Student: The target is a bacterial mannose-6-phosphate isomerase: MSEKTPLEAGYGAGIIEDVRPWGKFRRFPHGDAGSIKIITVEPGGRLSLQFHDGRAEFWVVLDAGLEITVGDRVWLAAPNEEVVIPRRVPHRLRNVGRAAARILEIWIGRSAESDIVRLSDDYGRK

The starting antibody Fv is: VH: QVQLVQSGAEVKKPGASVKVSCKAFGYNFTEFYIHWVRQAPGQGLEWVGWIKPIYGETNYAQKFQGRVTMTRDTSISTAYMELSRLRSDDTAVYYCARNGDEGVGITIWGQGTMVTVSS VL: DIQMTQSPSSVSASVGDRVTIACRASESIDKLLNWYQQRPGKAPQLLIYAADILESGVPSRFSGSGSGTDFTLTINSLQPEDFATYYCQQYYDDPRTFGGGTKLEIK

The two are predicted to dock like this:
Amino acid sequence: MSEKTPLEAGYGAGIIEDVRPWGKFRRFPHGDAGSIKIITVEPGGRLSLQFHDGRAEFWVVLDAGLEITVGDRVWLAAPNEEVVIPRRVPHRLRNVGRAAARILEIWIGRSAESDIVRLSDDYGRK
Amino acid sequence: QVQLVQSGAEVKKPGASVKVSCKAFGYNFTEFYIHWVRQAPGQGLEWVGWIKPIYGETNYAQKFQGRVTMTRDTSISTAYMELSRLRSDDTAVYYCARNGDEGVGITIWGQGTMVTVSS
Amino acid sequence: DIQMTQSPSSVSASVGDRVTIACRASESIDKLLNWYQQRPGKAPQLLIYAADILESGVPSRFSGSGSGTDFTLTINSLQPEDFATYYCQQYYDDPRTFGGGTKLEIK
């Protein structure tokens, strides 16, 4: 079967915003999503640098204070920011704020918790 | 429009140093690594290192460790690569480069800076 | 350091041919490999990332395969604009390393 994911074809293009008289909603493509998680990172906490073979991830930043690494991009994310993490791209979260901070994580593609390769932050034998 | 614009060609003698600049346009400079890649005439691509502009953290290929210094000035969105104790085999085009928005491959290249080392 | 070895160093082919270029890593890099095309006098352009994912806007005649240490770039039905030099590059570990290149020449 084709190995090109919706993320490689523009996952964000599948996001639908629907305007109604009372307001609006945003609907994220999730028909084949394997998992939806809220990740809470305590102050000073840091997840390992990691990547996945079978899945891409879509993140919505819920709280301030998170430094996000995706491949060769690193920045301090704002609340409500949307982040695309393609398959086989190293990524990491780090809480540089003073309060716990959360993201919503949506899996895109067929994957499992065991679908993970952890790297060292210094890209050496880890 | 995202663009990297480099300083002009340099001619240096062996033993000298060269400092190449790379000015970024059209994006938030601090958010993306700047890679430096060189190519000697008629030869392949060689990765020199990267800098994370957000805090100035660097990583260099072992071959250049001790001779290369990468810096940046975030106030003018500019990265620098300085190569010291130049020798004739350092003659190459030096590129600064940036990955695509989703972080895996280099899609934005500076125009290149020819550095010629000759006596 | 992870060494990347490309073969062949050059290949001559005709328009319409199918060409295969190999890249071998000195240790496993999973699928964390990019392929670049460089036309004479130009900066490289990304073709494929993550071993087998086609960059947006790249023609479907290009494809990549492989995992671990052995990787292949394939060009089906070669076109005149495909005569260039091709480089693989791993992003599994620093230092990032390129293969030595494969020059594709018109026969």

Where do they meet?

Tutor: Binder residues carry VH or VL, numbered sequentially along each chain; unprefixed residues are the target's. VH follows the stretch from Asp72 to Trp75, with VH His35 and VL Arg96 holding Asp72. VL covers Phe51, Arg88 and Pro90. All structures and effects on binding here are computed, not measured.

Student: Label this variant as gain, loss or neutral: asparagine in place of VH Tyr33, tryptophan in place of VH Asp101, glutamine in place of VL Asp52 and phenylalanine in place of VL Asp93.

Tutor: VH Tyr33 lies against Asp72 and Val74, VH Asp101 grazes Arg73, VL Asp52 salt-bridges Arg88, and VL Asp93 has no regular partner. A large predicted loss. No reliable pose emerges; losing the ring or the salt bridge may contribute.

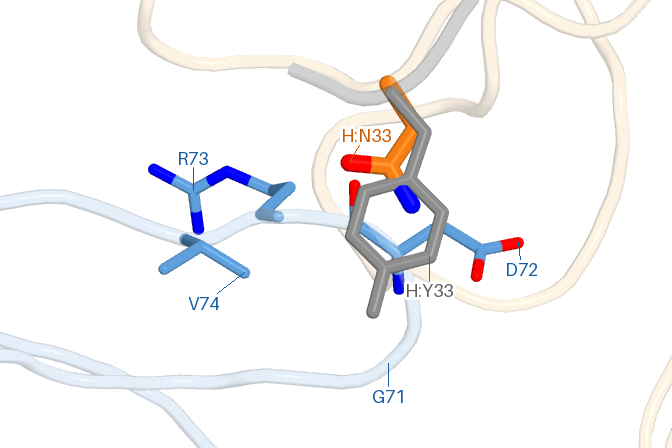
Asparagine (orange) in place of VH Tyr33 (gray), beside target Asp72 and Val74 (blue). Here and below, any dashes link polar atoms that lie close in one sampled model; a bond that most other predictions lack is treated as absent in the text.

Student: How do aspartate in place of VH Glu31, threonine in place of VH Val104, proline in place of VL Leu32 and lysine in place of VL Tyr49 look?

Tutor: The first three originals meet Arg73, Val89 and Phe51 respectively; the tyrosine lacks lasting contacts. Poor: predicted binding deteriorates sharply. The complex is too uncertain to assign blame, though proline could distort its loop.

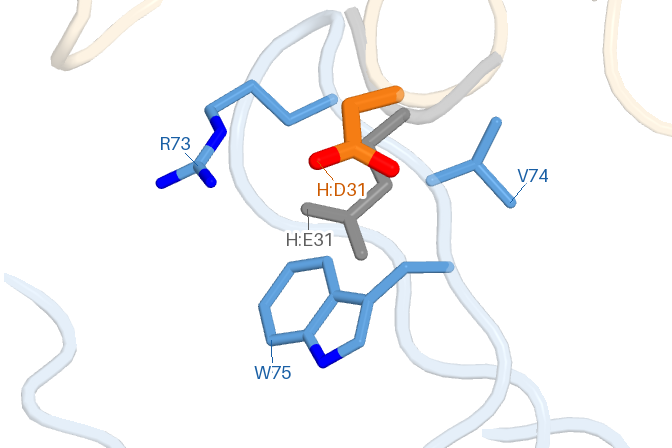
Aspartate in place of VH Glu31, near Arg73 and Trp75.

Student: Are asparagine in place of VH Phe32, phenylalanine in place of VH Lys52 and tyrosine in place of VL Ile53 likely to strengthen binding?

Tutor: VH Phe32 rests on Arg73, VH Lys52 skims Val74, and VL Ile53 brushes Glu8, Arg87 and Arg88. No, predicted binding weakens greatly, without a dependable pose. Uncovering Arg73 is one possible cause.

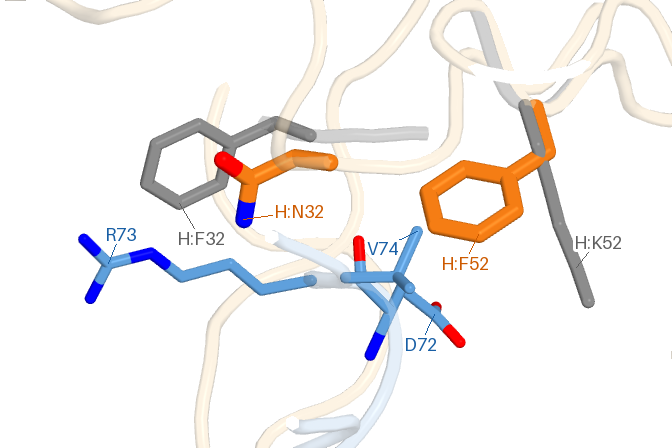
The replacements at VH 32 and 52, overlaid on the earlier pose near Arg73 and Val74.

Student: Suppose someone put methionine in place of VH Ile54, serine in place of VH Gly103 and methionine in place of VL Tyr92. An upgrade?

Tutor: The isoleucine grazes Val74 and Trp75, the glycine hydrogen-bonds Asp72 backbone to backbone, and the tyrosine covers Phe51 and Leu119. No, a steep predicted downgrade. The antibody's placement becomes uncertain; perhaps serine crowds CDR-H3.

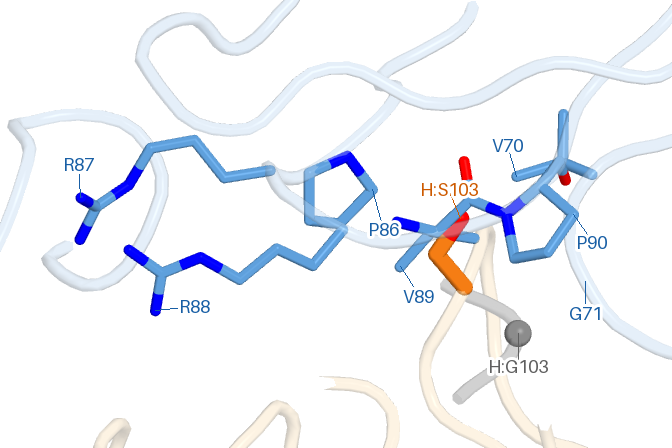
Serine in place of VH Gly103, overlaid on the earlier pose near Gly71 and Val89.

Student: Is threonine in place of VL Pro95 likely to be harmful?

Tutor: This CDR-L3 proline makes no consistent target contact. No, it is predicted to be beneficial, and this becomes the working design. Threonine makes none either, but VH Val104 moves from Val89 to Gly71 and Asp72, VL Leu32 reaches Pro90, and VH Gly103 loses its backbone bond. The benefit seems indirect.

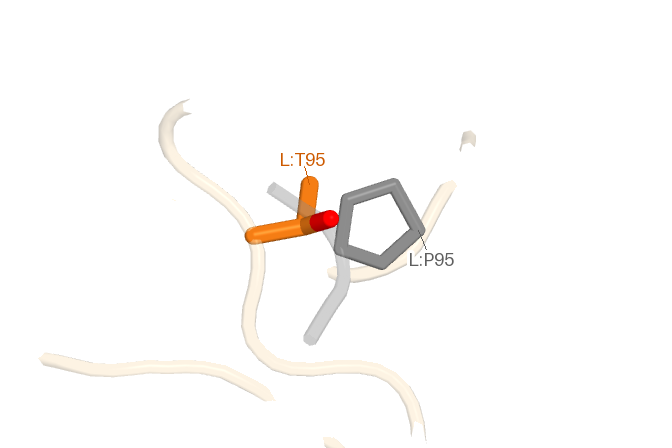
Threonine in place of VL Pro95, with no target residue nearby.

Student: How would you label leucine in place of VH Tyr33, tyrosine in place of VL Glu55 and serine in place of VL Asp93?

Tutor: Only VH Tyr33 steadily engages the target, at Asp72 and Val74. A large predicted loss. Leucine keeps the backbone bond to Asp72 but loses Val74, and CDR-H3 reverts to its earlier contacts. A flat ring may fit better here.

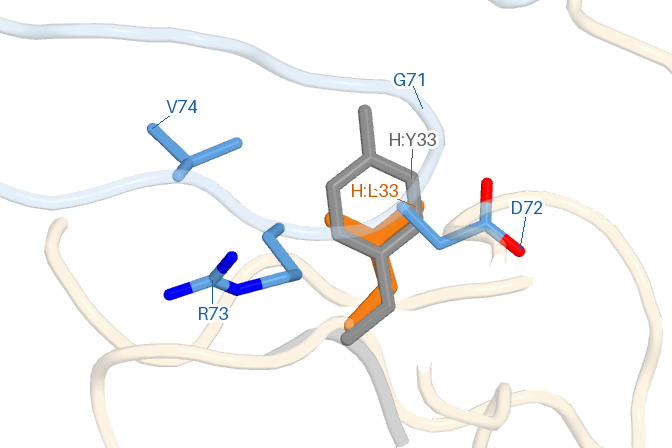
Leucine in place of VH Tyr33, near Asp72 and Val74.

Student: How do leucine in place of VH Phe32 and lysine in place of both VH Tyr33 and VL Ala50 look?

Tutor: The rings cover Asp72 through Val74, while the alanine nestles against Arg88. Very poor: modelled binding falls steeply, with no credible pose. Removing both rings or putting positive charge beside Arg88 could be responsible.

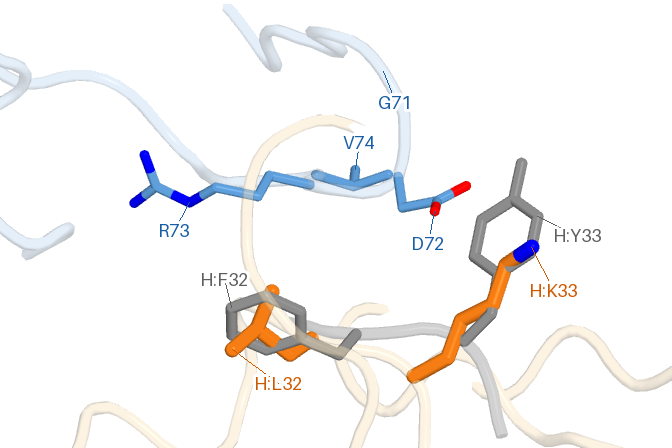
The replacements at VH 32 and 33, near Asp72 and Arg73.

Student: Are glutamine in place of VH Glu31 and arginine in place of both VH Tyr33 and VL Tyr92 likely to strengthen binding?

Tutor: The glutamate salt-bridges Arg73, the VH tyrosine meets Asp72 and Val74, and the VL tyrosine touches Leu119. No, they are expected to weaken it. VH Arg33 gains a salt bridge to Asp72 and VL Arg92 keeps Leu119, but glutamine reduces the Arg73 bridge to a hydrogen bond. The new charge pair apparently cannot repay the losses.

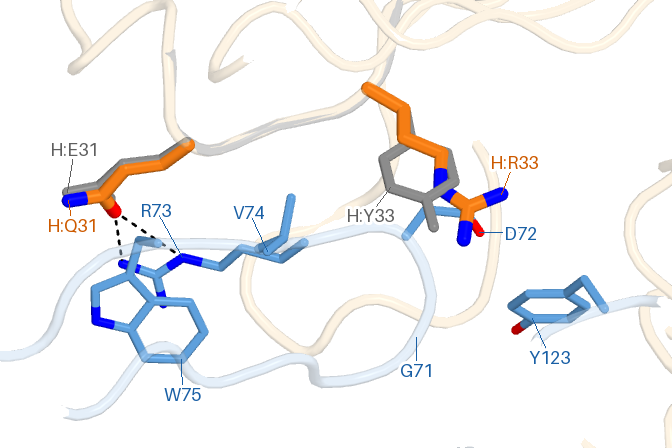
The replacements at VH 31 and 33 near Asp72 and Arg73, with the old binder overlaid on the new pose.

Student: Would histidine in place of VH Asn99, glutamine in place of VL Asp52 and leucine in place of VL Tyr91 be an upgrade?

Tutor: The asparagine touches Asp72, the aspartate pairs with Arg88, and the tyrosine contacts Pro90 and Arg88's backbone. No, a major predicted downgrade. With no trustworthy pose, a weakened hold on Arg88 is only a guess.

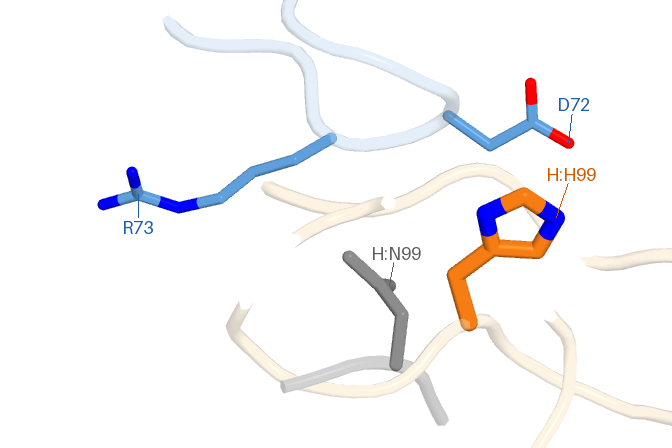
Histidine in place of VH Asn99, near Asp72 and Arg73.

Student: Is leucine in place of VH Ile54 likely to hurt?

Tutor: This CDR-H2 residue now rests on Trp75. No, it is predicted to be neutral, and is not kept. Leucine adds Val74 and Leu76, while VH Tyr55 loses its hydrogen bond to Glu67; these plausibly cancel.

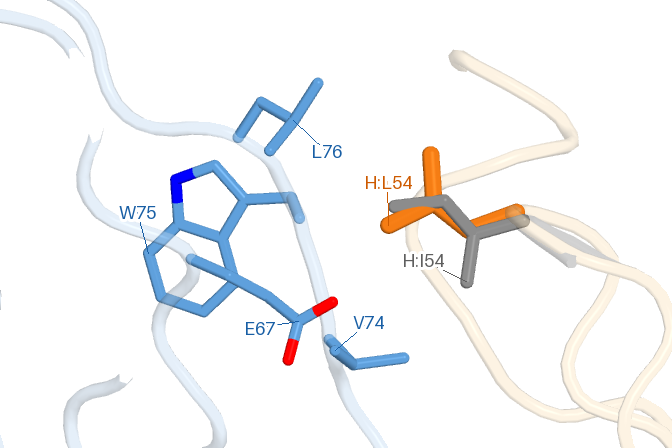
Leucine in place of VH Ile54, near Val74, Trp75 and Leu76.

Student: Gain, loss or neutral: arginine in place of both VH Lys52 and VH Asn99, with aspartate in place of VH Val104?

Tutor: The lysine touches Val74, the asparagine Asp72, and the valine Gly71 and Asp72. A predicted loss. The pose shifts, and VH Arg99 and VH Asp104 hydrogen-bond to the target's backbone. However, the new aspartate sits beside Asp72, where repulsion may outweigh those bonds.

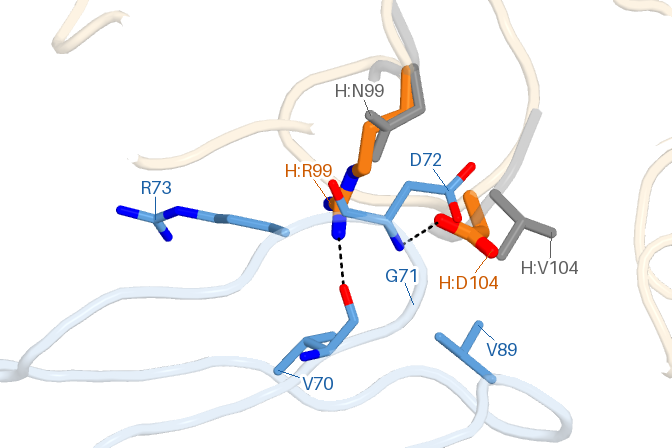
The replacements at VH 99 and 104 near Val70 and Asp72, with the old binder overlaid on the new pose.

Student: How do phenylalanine in place of VH Glu102, arginine in place of VL Tyr49 and serine in place of VL Asp94 look?

Tutor: The glutamate only skims Val84, Pro86 and Val89; the others lack stable contacts. Promising: predicted binding improves, and all three join the working design. Phenylalanine settles against Val70, Val83, Val84 and Pro86, a nonpolar patch that probably prefers a ring to a charge. The framework arginine salt-bridges Glu8 and bonds to Arg87's backbone, while serine brushes Tyr123. Their contributions cannot be separated.

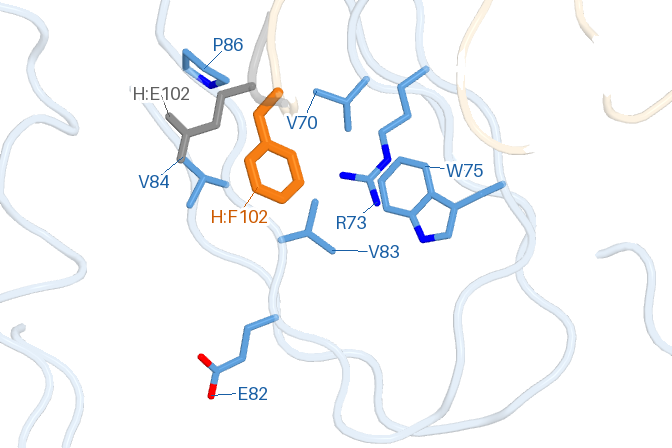
Phenylalanine in place of VH Glu102 near Val70, Val84 and Pro86, with the old binder overlaid on the new pose.

Student: Are phenylalanine in place of both VH Tyr33 and VL Tyr91, leucine in place of VH Lys52 and alanine in place of VL Lys31 likely to strengthen binding?

Tutor: The VH pair covers Asp72 and Val74; VL Tyr91 meets Pro90 and Arg88's backbone, and VL Lys31 abuts the similarly charged Arg88. Yes, the predictions say so, and all four are carried forward. VH Phe33 keeps Asp72 and trades Val74 for Tyr123, which VH Trp50 and VH Glu57 also reach. Leucine retains Val74, and VL Phe91 retains Pro90 without the hydrogen bond. Extra packing and less repulsion at Arg88 may both help.

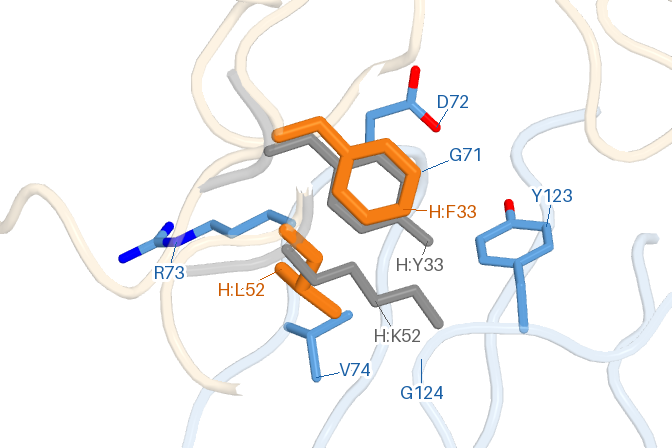
The replacements at VH 33 and 52, near Asp72, Val74 and Tyr123.

Student: Suppose someone put aspartate in place of VL Ala31. An upgrade?

Tutor: The alanine lies against Arg88. No, a predicted downgrade. Aspartate salt-bridges Arg88 but also approaches Asp53, and VL Ile53 loses Arg87. Between opposite target charges, a neutral residue seems to fit best.

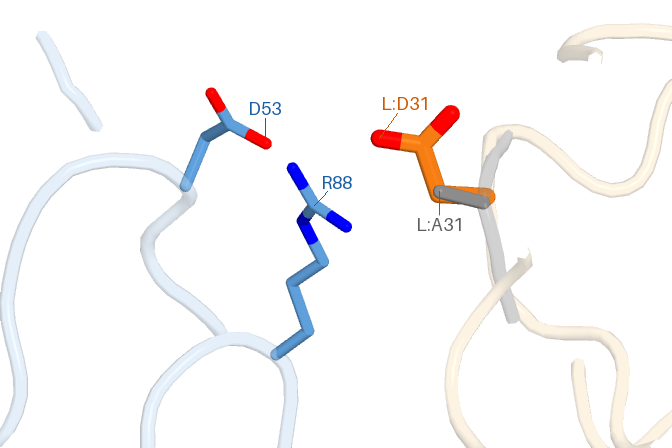
Aspartate in place of VL Ala31, near Asp53 and Arg88.

Student: Are tyrosine in place of VH Phe32, serine in place of VL Leu32 and glutamate in place of VL Ile53 likely to be harmful?

Tutor: The phenylalanine covers Arg73, the leucine Phe51 and Arg88, and the isoleucine Arg87. Yes, predicted to be very harmful. Tyrosine hydrogen-bonds Arg73 and glutamate salt-bridges Arg87, but serine scarcely reaches Phe51, and VH contacts with Gly124 and Val84 disappear. Lost packing probably outweighs the polar gains.

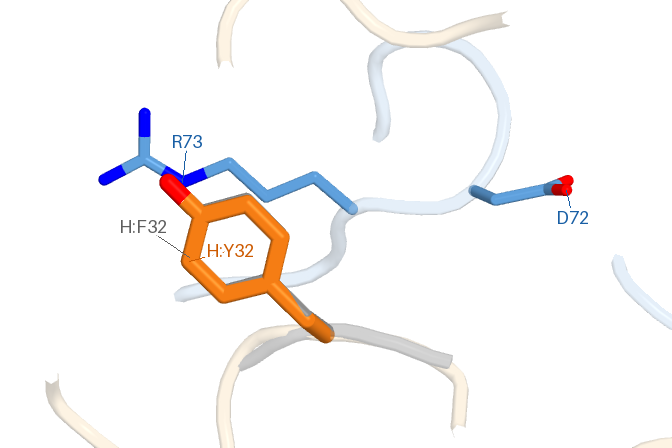
Tyrosine in place of VH Phe32, near Asp72 and Arg73.

Student: Which design comes out best?

Tutor: The working design with VH Phe33, Leu52 and Phe102, and VL Ala31, Arg49, Phe91, Ser94 and Thr95. It has a confidently modelled interface and is predicted to bind far better than the start: VH: QVQLVQSGAEVKKPGASVKVSCKAFGYNFTEFFIHWVRQAPGQGLEWVGWILPIYGETNYAQKFQGRVTMTRDTSISTAYMELSRLRSDDTAVYYCARNGDFGVGITIWGQGTMVTVSS VL: DIQMTQSPSSVSASVGDRVTIACRASESIDALLNWYQQRPGKAPQLLIRAADILESGVPSRFSGSGSGTDFTLTINSLQPEDFATYYCQQFYDSTRTFGGGTKLEIK

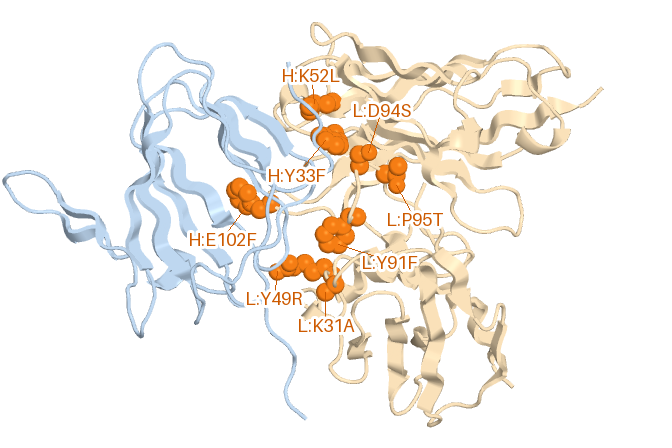
The final complex, with the target pale blue, the binder pale orange and changed side chains as orange spheres.

Student: What does this target want from a binder?

Tutor: The predictions favor backbone pairing with Asp72 and Val74, supported by complementary charges: VH Glu31 for Arg73, VL Arg96 for Asp72, VL Asp52 for Arg88 and VL Arg49 for Glu8. They favor aromatic rings at VH 32, 33 and 102 and VL 91 and 92, nonpolar side chains at VH 104 and VL 32, a small neutral residue at VL 31, and threonine over proline at VL 95. Most of these preferences are inferred from grouped replacements. The predictions discourage placing acids beside Asp53 or Asp72, or sacrificing packing just to add a salt bridge.